# Redesigning a minibinder against ubiquitin-related modifier 1

The target is ubiquitin-related modifier 1 from Yarrowia: MQITVEFSGGLETAFDGNKKHVLDVPEGSSVNWLLHHMVETLMPDHKREEGKNIFLQDESVRPGVLVLINDSDWELEGEDQYILQPRDVIIFASTLHGG

The starting binder is a 77-residue miniprotein: SEEIVRRVGRRQADALIEEVPRFVGRAESIVRALDRGDFRRAYTSVELLLERHGDELSEKRQIDLRALMRLLAAAAQ

In silico complex, binder last:
Amino acid sequence: MQITVEFSGGLETAFDGNKKHVLDVPEGSSVNWLLHHMVETLMPDHKREEGKNIFLQDESVRPGVLVLINDSDWELEGEDQYILQPRDVIIFASTLHGG
Amino acid sequence: SEEIVRRVGRRQADALIEEVPRFVGRAESIVRALDRGDFRRAYTSVELLLERHGDELSEKRQIDLRALMRLLAAAAQ
């Protein structure tokens, strides 16, 4: 099934600056699965550890990362246990840059 | 003060729901961030809302949300 992932707030640097990714993922995949899939497939091998450090902590997103699932904060959707649906749009944005 | 930012934020969340009811989830998440003092999260959420969906909002709503962003930026420092 097809989903869209978007990055902002500097997180796109972990993905070669590419802000928008259209992905084909297995039905029944969780957001937790997606996090690890993106690390394994979208981060360059030589920068994967650096990319993980700005994106993940303790097997989930870092505390300063906002996650929106179809315009709703993932806190309302079950966080990383949310099961992806066809045409979902998942946004990851760092909140650590100054205003 | 933080209480003023929370009160303004709640008012703007309510106005957002009234104008565009499908944003109730976003409005609720903004209020949750405000209640726990996470003003950077609230700021980023409002910023993304305006960037991705600003053309779905009235000019008044856009102006008021940008004013809220200024309060949030100040409170986050």
């Amino acid at each position: 099934m097809q989903i869209t992932v978007e990055f902002s707030g500097g997180l796109e640097t972990a993905f070669d600056g590419n802000k928008k990714h259209v992905l084909d993922v297995p039905e029944g995949s969780s957001v937790n699965w997606l996090l690890h899939h993106m690390v394994e497939t979208l981060m360059p091998d030589h920068k994967r550890e650096e990319g993980k450090n700005i994106f993940l902590q303790d097997e989930s997103v870092r505390p300063g990362v906002l996650v929106l699932i179809n315009d709703s904060d993932w806190e309302l959707e079950g966080e990383d246990q949310y099961i992806l649906q066809p045409r979902d749009v998942i946004i990851f944005a760092s909140t650590l840059h100054g205003g | 003060s933080e209480e003023i930012v929370r009160r303004v934020g709640r008012r703007q969340a309510d106005a957002l729901i009234e104008e565009v009811p499908r944003f109730v989830g976003r409005a609720e998440s903004i209020v949750r961030a405000l209640d726990r003092g996470d003003f950077r999260r609230a700021y980023t959420s409002v910023e993304l809302l305006l960037e991705r969906h600003g053309d779905e909002l009235s000019e008044k709503r856009q102006i008021d949300l940008r004013a809220l962003m200024r309060l949030l930026a100040a409170a986050a420092q």

The site on the target combines hydrophobic strand residues (L66, L68, I91) with acidic E6, a loop bearing D71 and D73, and a helical stretch holding E75 and L76. The binder faces it with helices 2 and 3. Every structure and binding outcome here is a computed prediction, unsupported by experimental measurement.

Each step modifies the running best, initially the starting binder. Target residues are labelled as such, and all others belong to the binder.

## Step 1: R41M and H53K

Following R41M and H53K, predicted affinity decreases relative to the running best. On helix 3, R41 lies against target L66 and forms salt bridges with target D73 and E75. Methionine touches target G64, L66 and T95 but has no charge to offer. Nearby, K53 trades histidine's hydrogen bond and packing with target D71 for a salt bridge. Losing R41's charge is a plausible cause, though the effects cannot be separated.

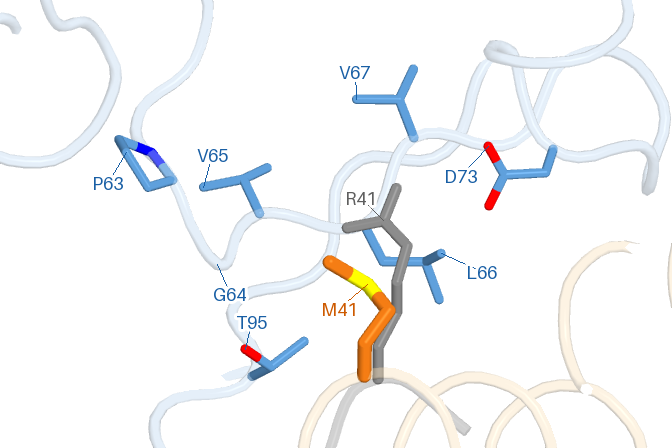
R41M near target L66, D73 and T95, with the old side chain gray, the new one orange and target residues blue. Here and below, any dashes link polar atoms that lie close in one sampled model; a bond that most other predictions lack is treated as absent in the text.

## Step 2: Y43S and H53A

Y43S and H53A modify helix 3, and the binder's predicted affinity falls. Y43 rests against target G99, while H53 hydrogen-bonds to target D71. Neither smaller side chain maintains any contact, so either loss could matter.

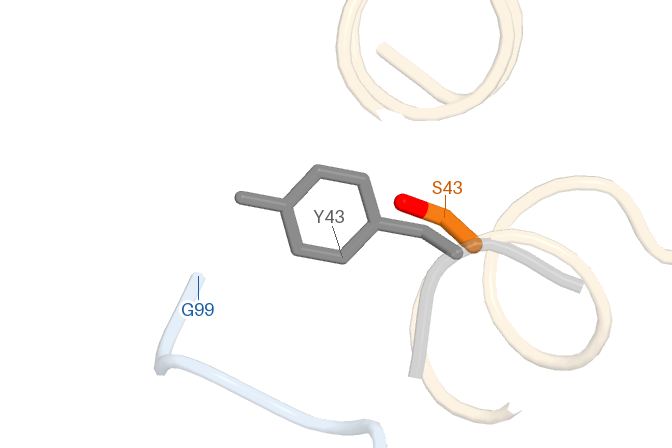
Y43S beside target G99.

## Step 3: R41F

By the model's reckoning, the R41F variant is a weaker binder than the running best. Phenylalanine still meets target L66, but the salt bridges to target D73 and E75 vanish. New contacts from R26 and S29 do not compensate. This lone replacement suggests that position 41 needs charge as well as bulk.

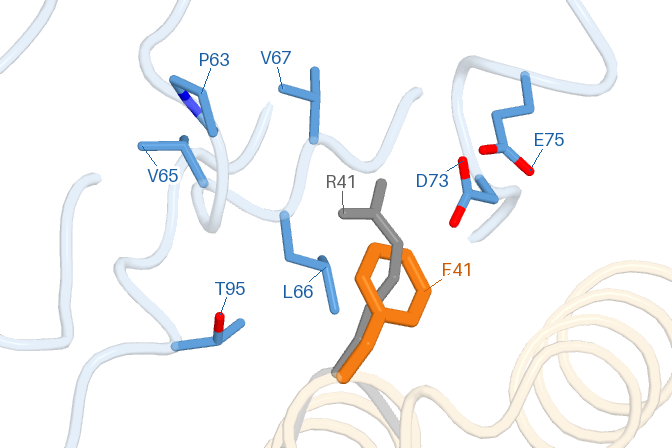
R41F among target L66, D73 and E75.

## Step 4: S29N and R36E

S29N with R36E yields a binder predicted to grip the target far less firmly than the running best. Beforehand, these helix 2 positions touch target D73 and form a salt bridge with target E75, respectively. The variant cannot be placed reliably, so its contacts are unknown. Repulsion between E36 and target E75 is chemically plausible, but N29 may contribute.

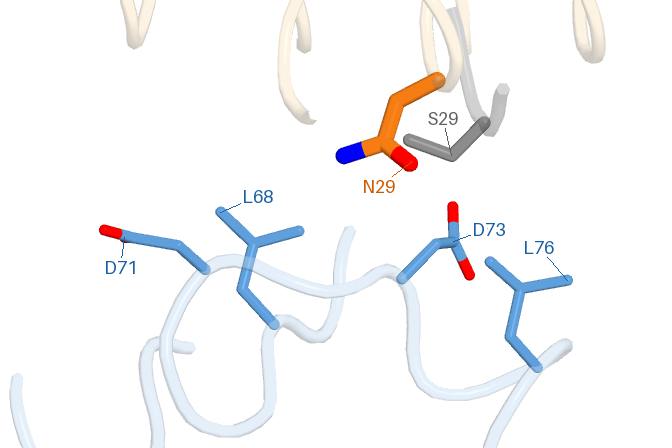
S29N near target D71, D73 and L76.

## Step 5: R26Y

The R26Y variant's affinity is estimated to be far higher than that of the running best. On helix 2, R26 makes a salt bridge and a hydrogen bond with target D71. Tyrosine gives up the charge but still hydrogen-bonds to that residue, and lies against both it and target L68.

Elsewhere, E28 meets target L76, S29 hydrogen-bonds to target D73, and L48 reaches target I91. The ring probably suits this border between hydrophobic and polar surface, helping both helices settle. R26Y is carried forward.

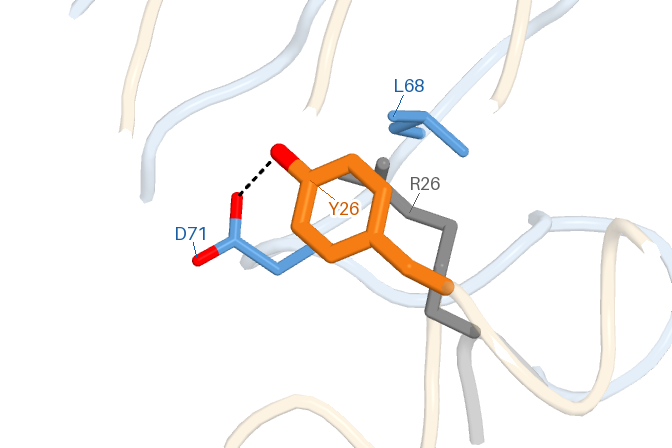
R26Y beside target L68 and D71.

## Step 6: R41V and R52A

With the running best as reference, predicted affinity drops sharply following R41V and R52A. Both remove helix 3 arginines: R41 pairs with target D73 and E75, while R52 pairs with target E6 and touches target I91. Short, neutral side chains cannot form such salt bridges, which may explain why no dependable binding arrangement emerges.

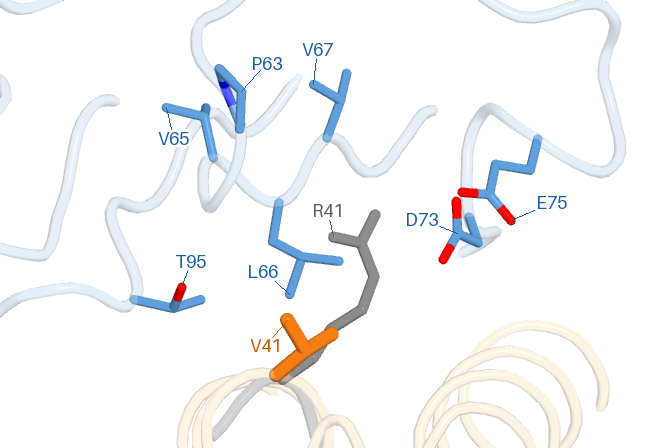
R41V near target L66, D73 and E75.

## Step 7: G25A and Y26I

G25A and Y26I alter helix 2, and computed affinity falls steeply. Position 25 only grazes target D71 and S72, before and after. I26 still touches target D71 but loses tyrosine's hydrogen bond and its contact with target L68. The neighbouring contacts gained in step 5 also disappear. Hydrophobicity alone seems insufficient at 26, although the added methyl group at 25 could share responsibility.

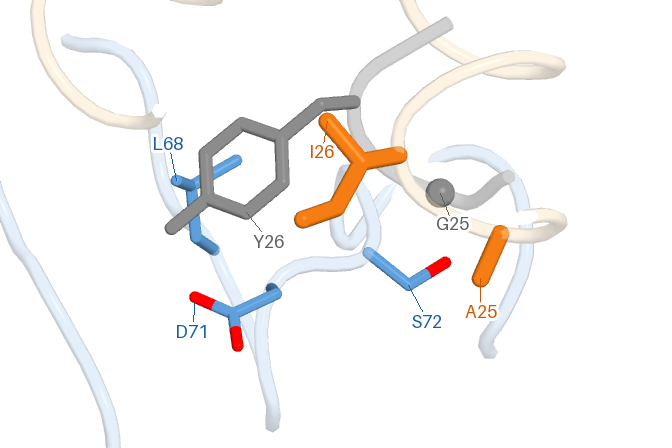
Y26I and G25A near target L68, D71 and S72.

## Step 8: F23L and E28Q

The model rates the F23L and E28Q variant a stronger binder than the running best. Position 23, in a loop, has no lasting target contact with either side chain. Position 28, on helix 2, touches target L76 in both forms. The contacts therefore do not explain the gain, though removing a negative charge near an acidic surface might help. Both replacements are kept.

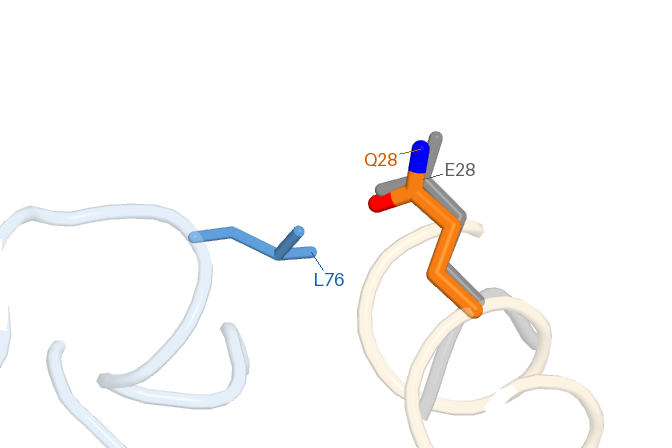
E28Q beside target L76.

## Step 9: S29T and R52H

S29T with R52H yields a binder expected to grip the target more firmly than the running best. Serine hydrogen-bonds to target D73, and threonine keeps a hydroxyl and adds a methyl group, bonding to that residue's backbone. H52 stays against target I91 and exchanges the salt bridge with target E6 for a hydrogen bond.

Meanwhile, Y26's hydrogen bond to target D71 becomes a backbone-to-backbone one, and Q28 loosens from target L76. A closer backbone fit along the target's loop may be the benefit, but neither replacement can claim it alone. Both are carried forward.

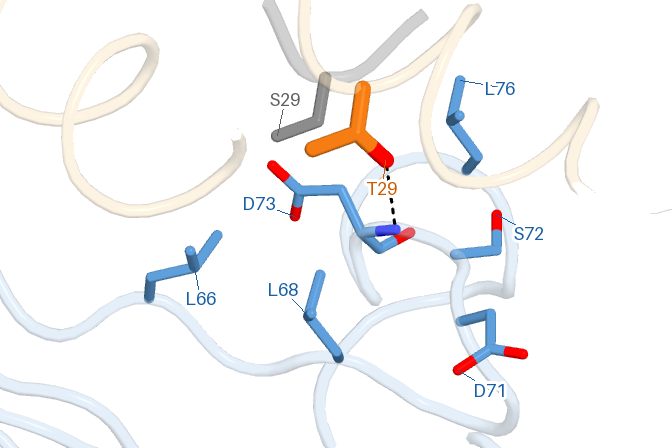
S29T near target L68, D71 and D73.

## Step 10: R40Q and L48Q

Affinity for the R40Q and L48Q variant is estimated to be far lower than that of the running best. On helix 3, R40 merely brushes target T95 and L96, whereas L48 nestles against target L68 and I91. Neither glutamine holds a contact, and the binder shifts. A polar amide facing that hydrophobic patch is the likelier problem.

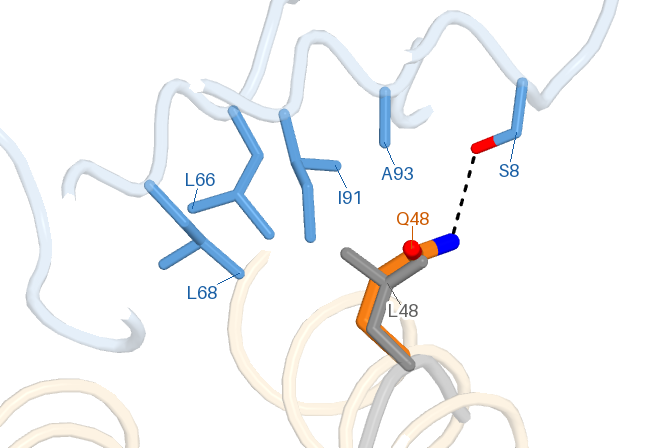
L48Q near target L68, I91 and A93.

## Step 11: T29I and H52R

Following T29I and H52R, modelled affinity decreases against the running best. I29 touches target L66, L68 and D73 but has no hydroxyl to bond with the loop backbone. R52 regains its salt bridge with target E6, while Y26 loses its backbone bond to target D71 and R32 leaves target L76. The hydrogen bonds along the loop may be worth more than the added hydrophobic contact.

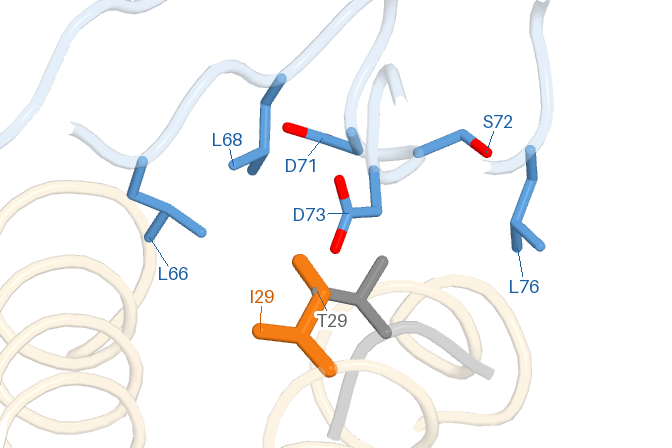
T29I among target L66, L68 and D73.

## Step 12: R32I and R41G

With R32I and R41G, the binder's predicted affinity falls a long way. R32, on helix 2, lies against target L76 and shares target E75 with R41 as a salt-bridge partner. Neither new residue engages the target, and the binder adopts a different orientation. These arginines together probably help fix its position.

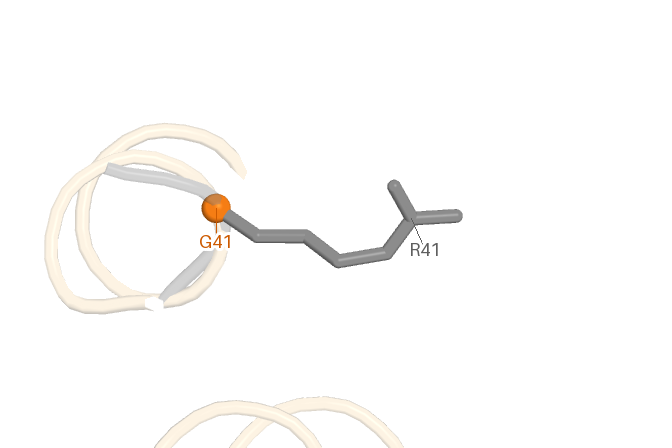
R41G, with the old binder overlaid on the new pose and no target residue near enough to draw.

## Step 13: R41A

By the model's reckoning, the R41A variant is a much weaker binder than the running best. Alanine only skims target L66 and T95 and cannot pair with target D73 or E75. R36 also loses its salt bridge to target E75, and L48 loses target L68 while gaining target A93. Since only one residue changes, R41 appears to support the surrounding interface too.

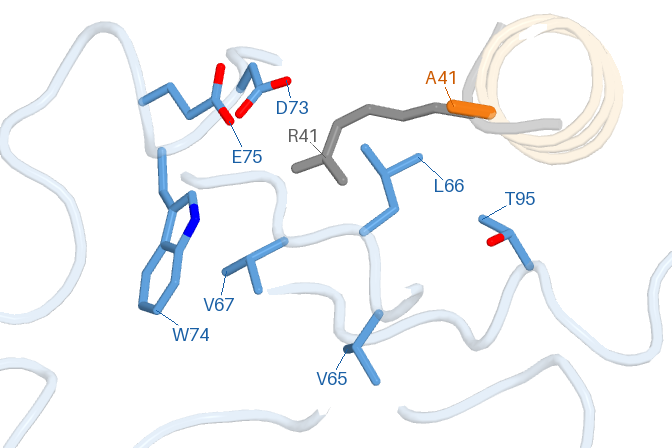
R41A near target L66, D73, E75 and T95.

## Step 14: T29K

T29K yields a binder predicted to hold the target far less firmly than the running best. Threonine's hydrogen bond and packing with target D73 disappear, lysine finds no stable partner, and the binder sits differently. A positive charge might seem suited to an aspartate neighbour, but this close-fitting spot probably cannot accommodate so long a side chain.

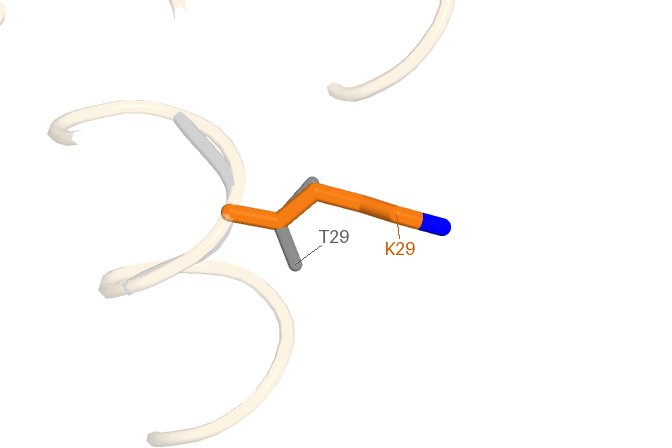
T29K, with the old binder superimposed on the new pose and no target residue within drawing range.

## Step 15: R32H and R41K

The estimated affinity of the R32H and R41K variant is lower than that of the running best. H32 stays against target L76, but its salt bridge with target E75 becomes a hydrogen bond. K41 reproduces arginine's contacts with target L66, D73 and E75. However, L48 loses target L68, and H53 no longer rests against target D71. Even conservative replacements can apparently disturb the fit elsewhere.

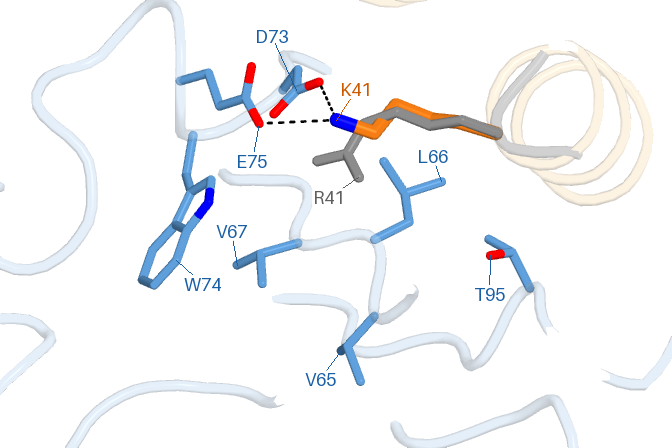
R41K among target L66, D73 and E75.

## Step 16: R36F and R41K

Predicted affinity decreases greatly from the running best following R36F and R41K. Lysine again preserves the contacts at 41, and L48 again loses target L68. F36 gives up the salt bridge with target E75 and gains nothing. The milder decline in step 15, which also includes K41, points toward R36F as costly.

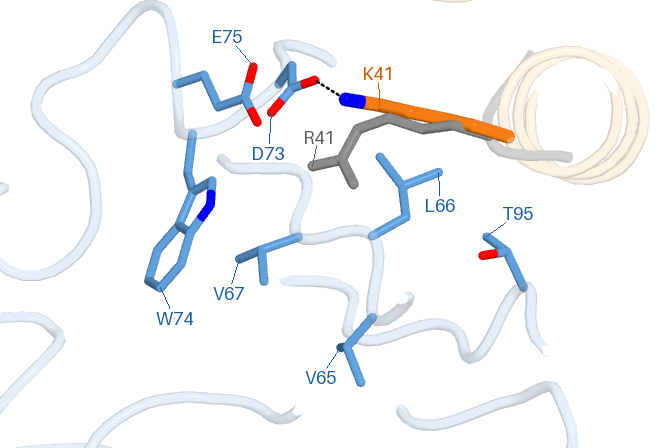
R41K near target L66, D73, E75 and T95.

## Step 17: R36F and Y43E

R36F and Y43E modify the binder, and its computed affinity falls sharply. F36 again fails to engage target E75, E43 loses tyrosine's faint contact with target G98, and L48 slips off target L68. A second large decline with R36F strengthens the case for R36, although it is never replaced alone and E43 adds negative charge against an acidic target.

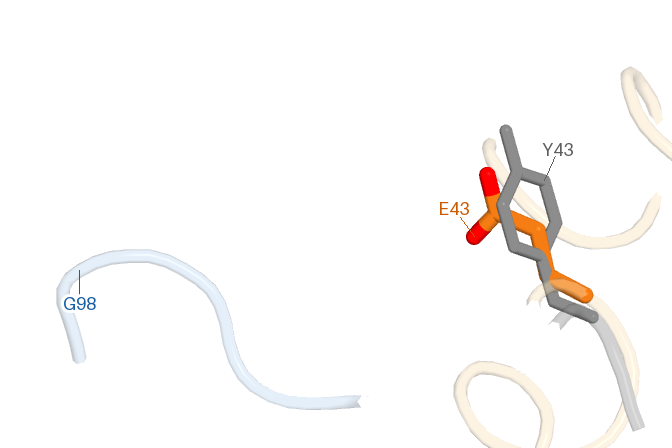
Y43E near target G98.

## Step 18: Q28E and R32F

The model judges the Q28E and R32F variant a weaker binder than the running best. Position 28 remains at the fringe of target L76. F32 spreads over target D73, E75 and L76 but forfeits the salt bridge with target E75, and H53 loses its packing against target D71. Both replacements make the binder less positive, which probably suits this acidic region poorly.

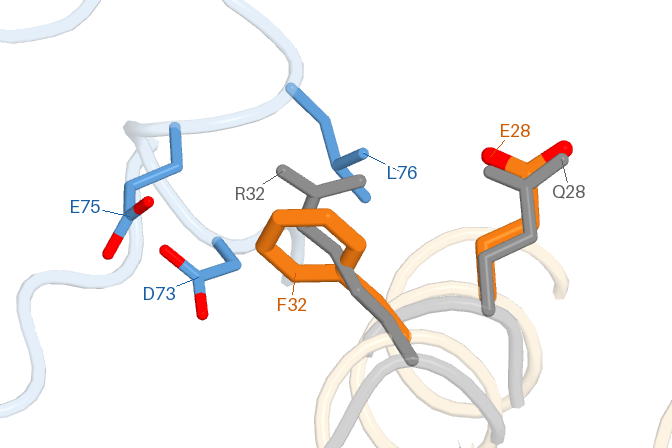
R32F and Q28E near target D73, E75 and L76.

## The final design

The best design overall comes from step 9 and carries F23L, R26Y, E28Q, S29T and R52H. It is predicted to bind far more strongly than the starting binder, through a confidently modelled interface.

Its sequence is: SEEIVRRVGRRQADALIEEVPRLVGYAQTIVRALDRGDFRRAYTSVELLLEHHGDELSEKRQIDLRALMRLLAAAAQ

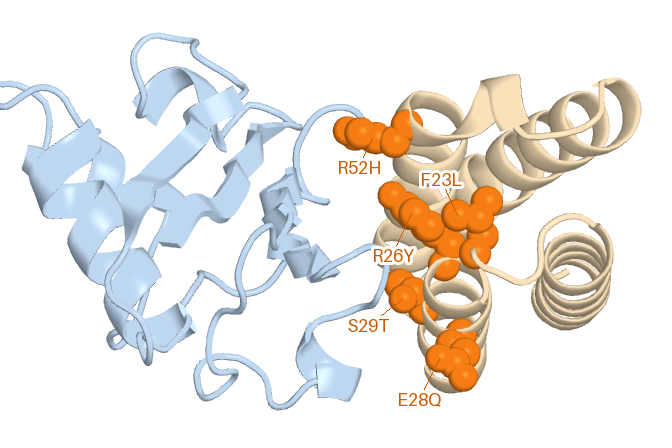
The whole final complex, with the target pale blue, the binder pale orange and side chains that differ from the start as orange spheres.

## What this target wants

The predictions favor positive charge facing target D73 and E75, supplied by R32, R36 and R41. The evidence is clearest for R41, which also covers target L66 and fares worse when replaced alone by either phenylalanine or alanine.

Along the target's loop, they favor shape and hydrogen bonding: tyrosine at 26, spanning target L68 and D71, and a small hydroxyl-bearing residue at 29, against target D73. On helix 3, they favor hydrophobic L48 over target L68 and I91. H52 and H53 supply hydrogen bonds to target E6 and D71, and T44, never varied, rests on target L66 and T95.

They argue against neutralizing or reversing the charges facing target E75, placing a long side chain at 29, or making 48 polar, though several of these lessons rest on paired replacements. Positive charge is favored only where it fits, since removing it at 26 brings the largest predicted gain.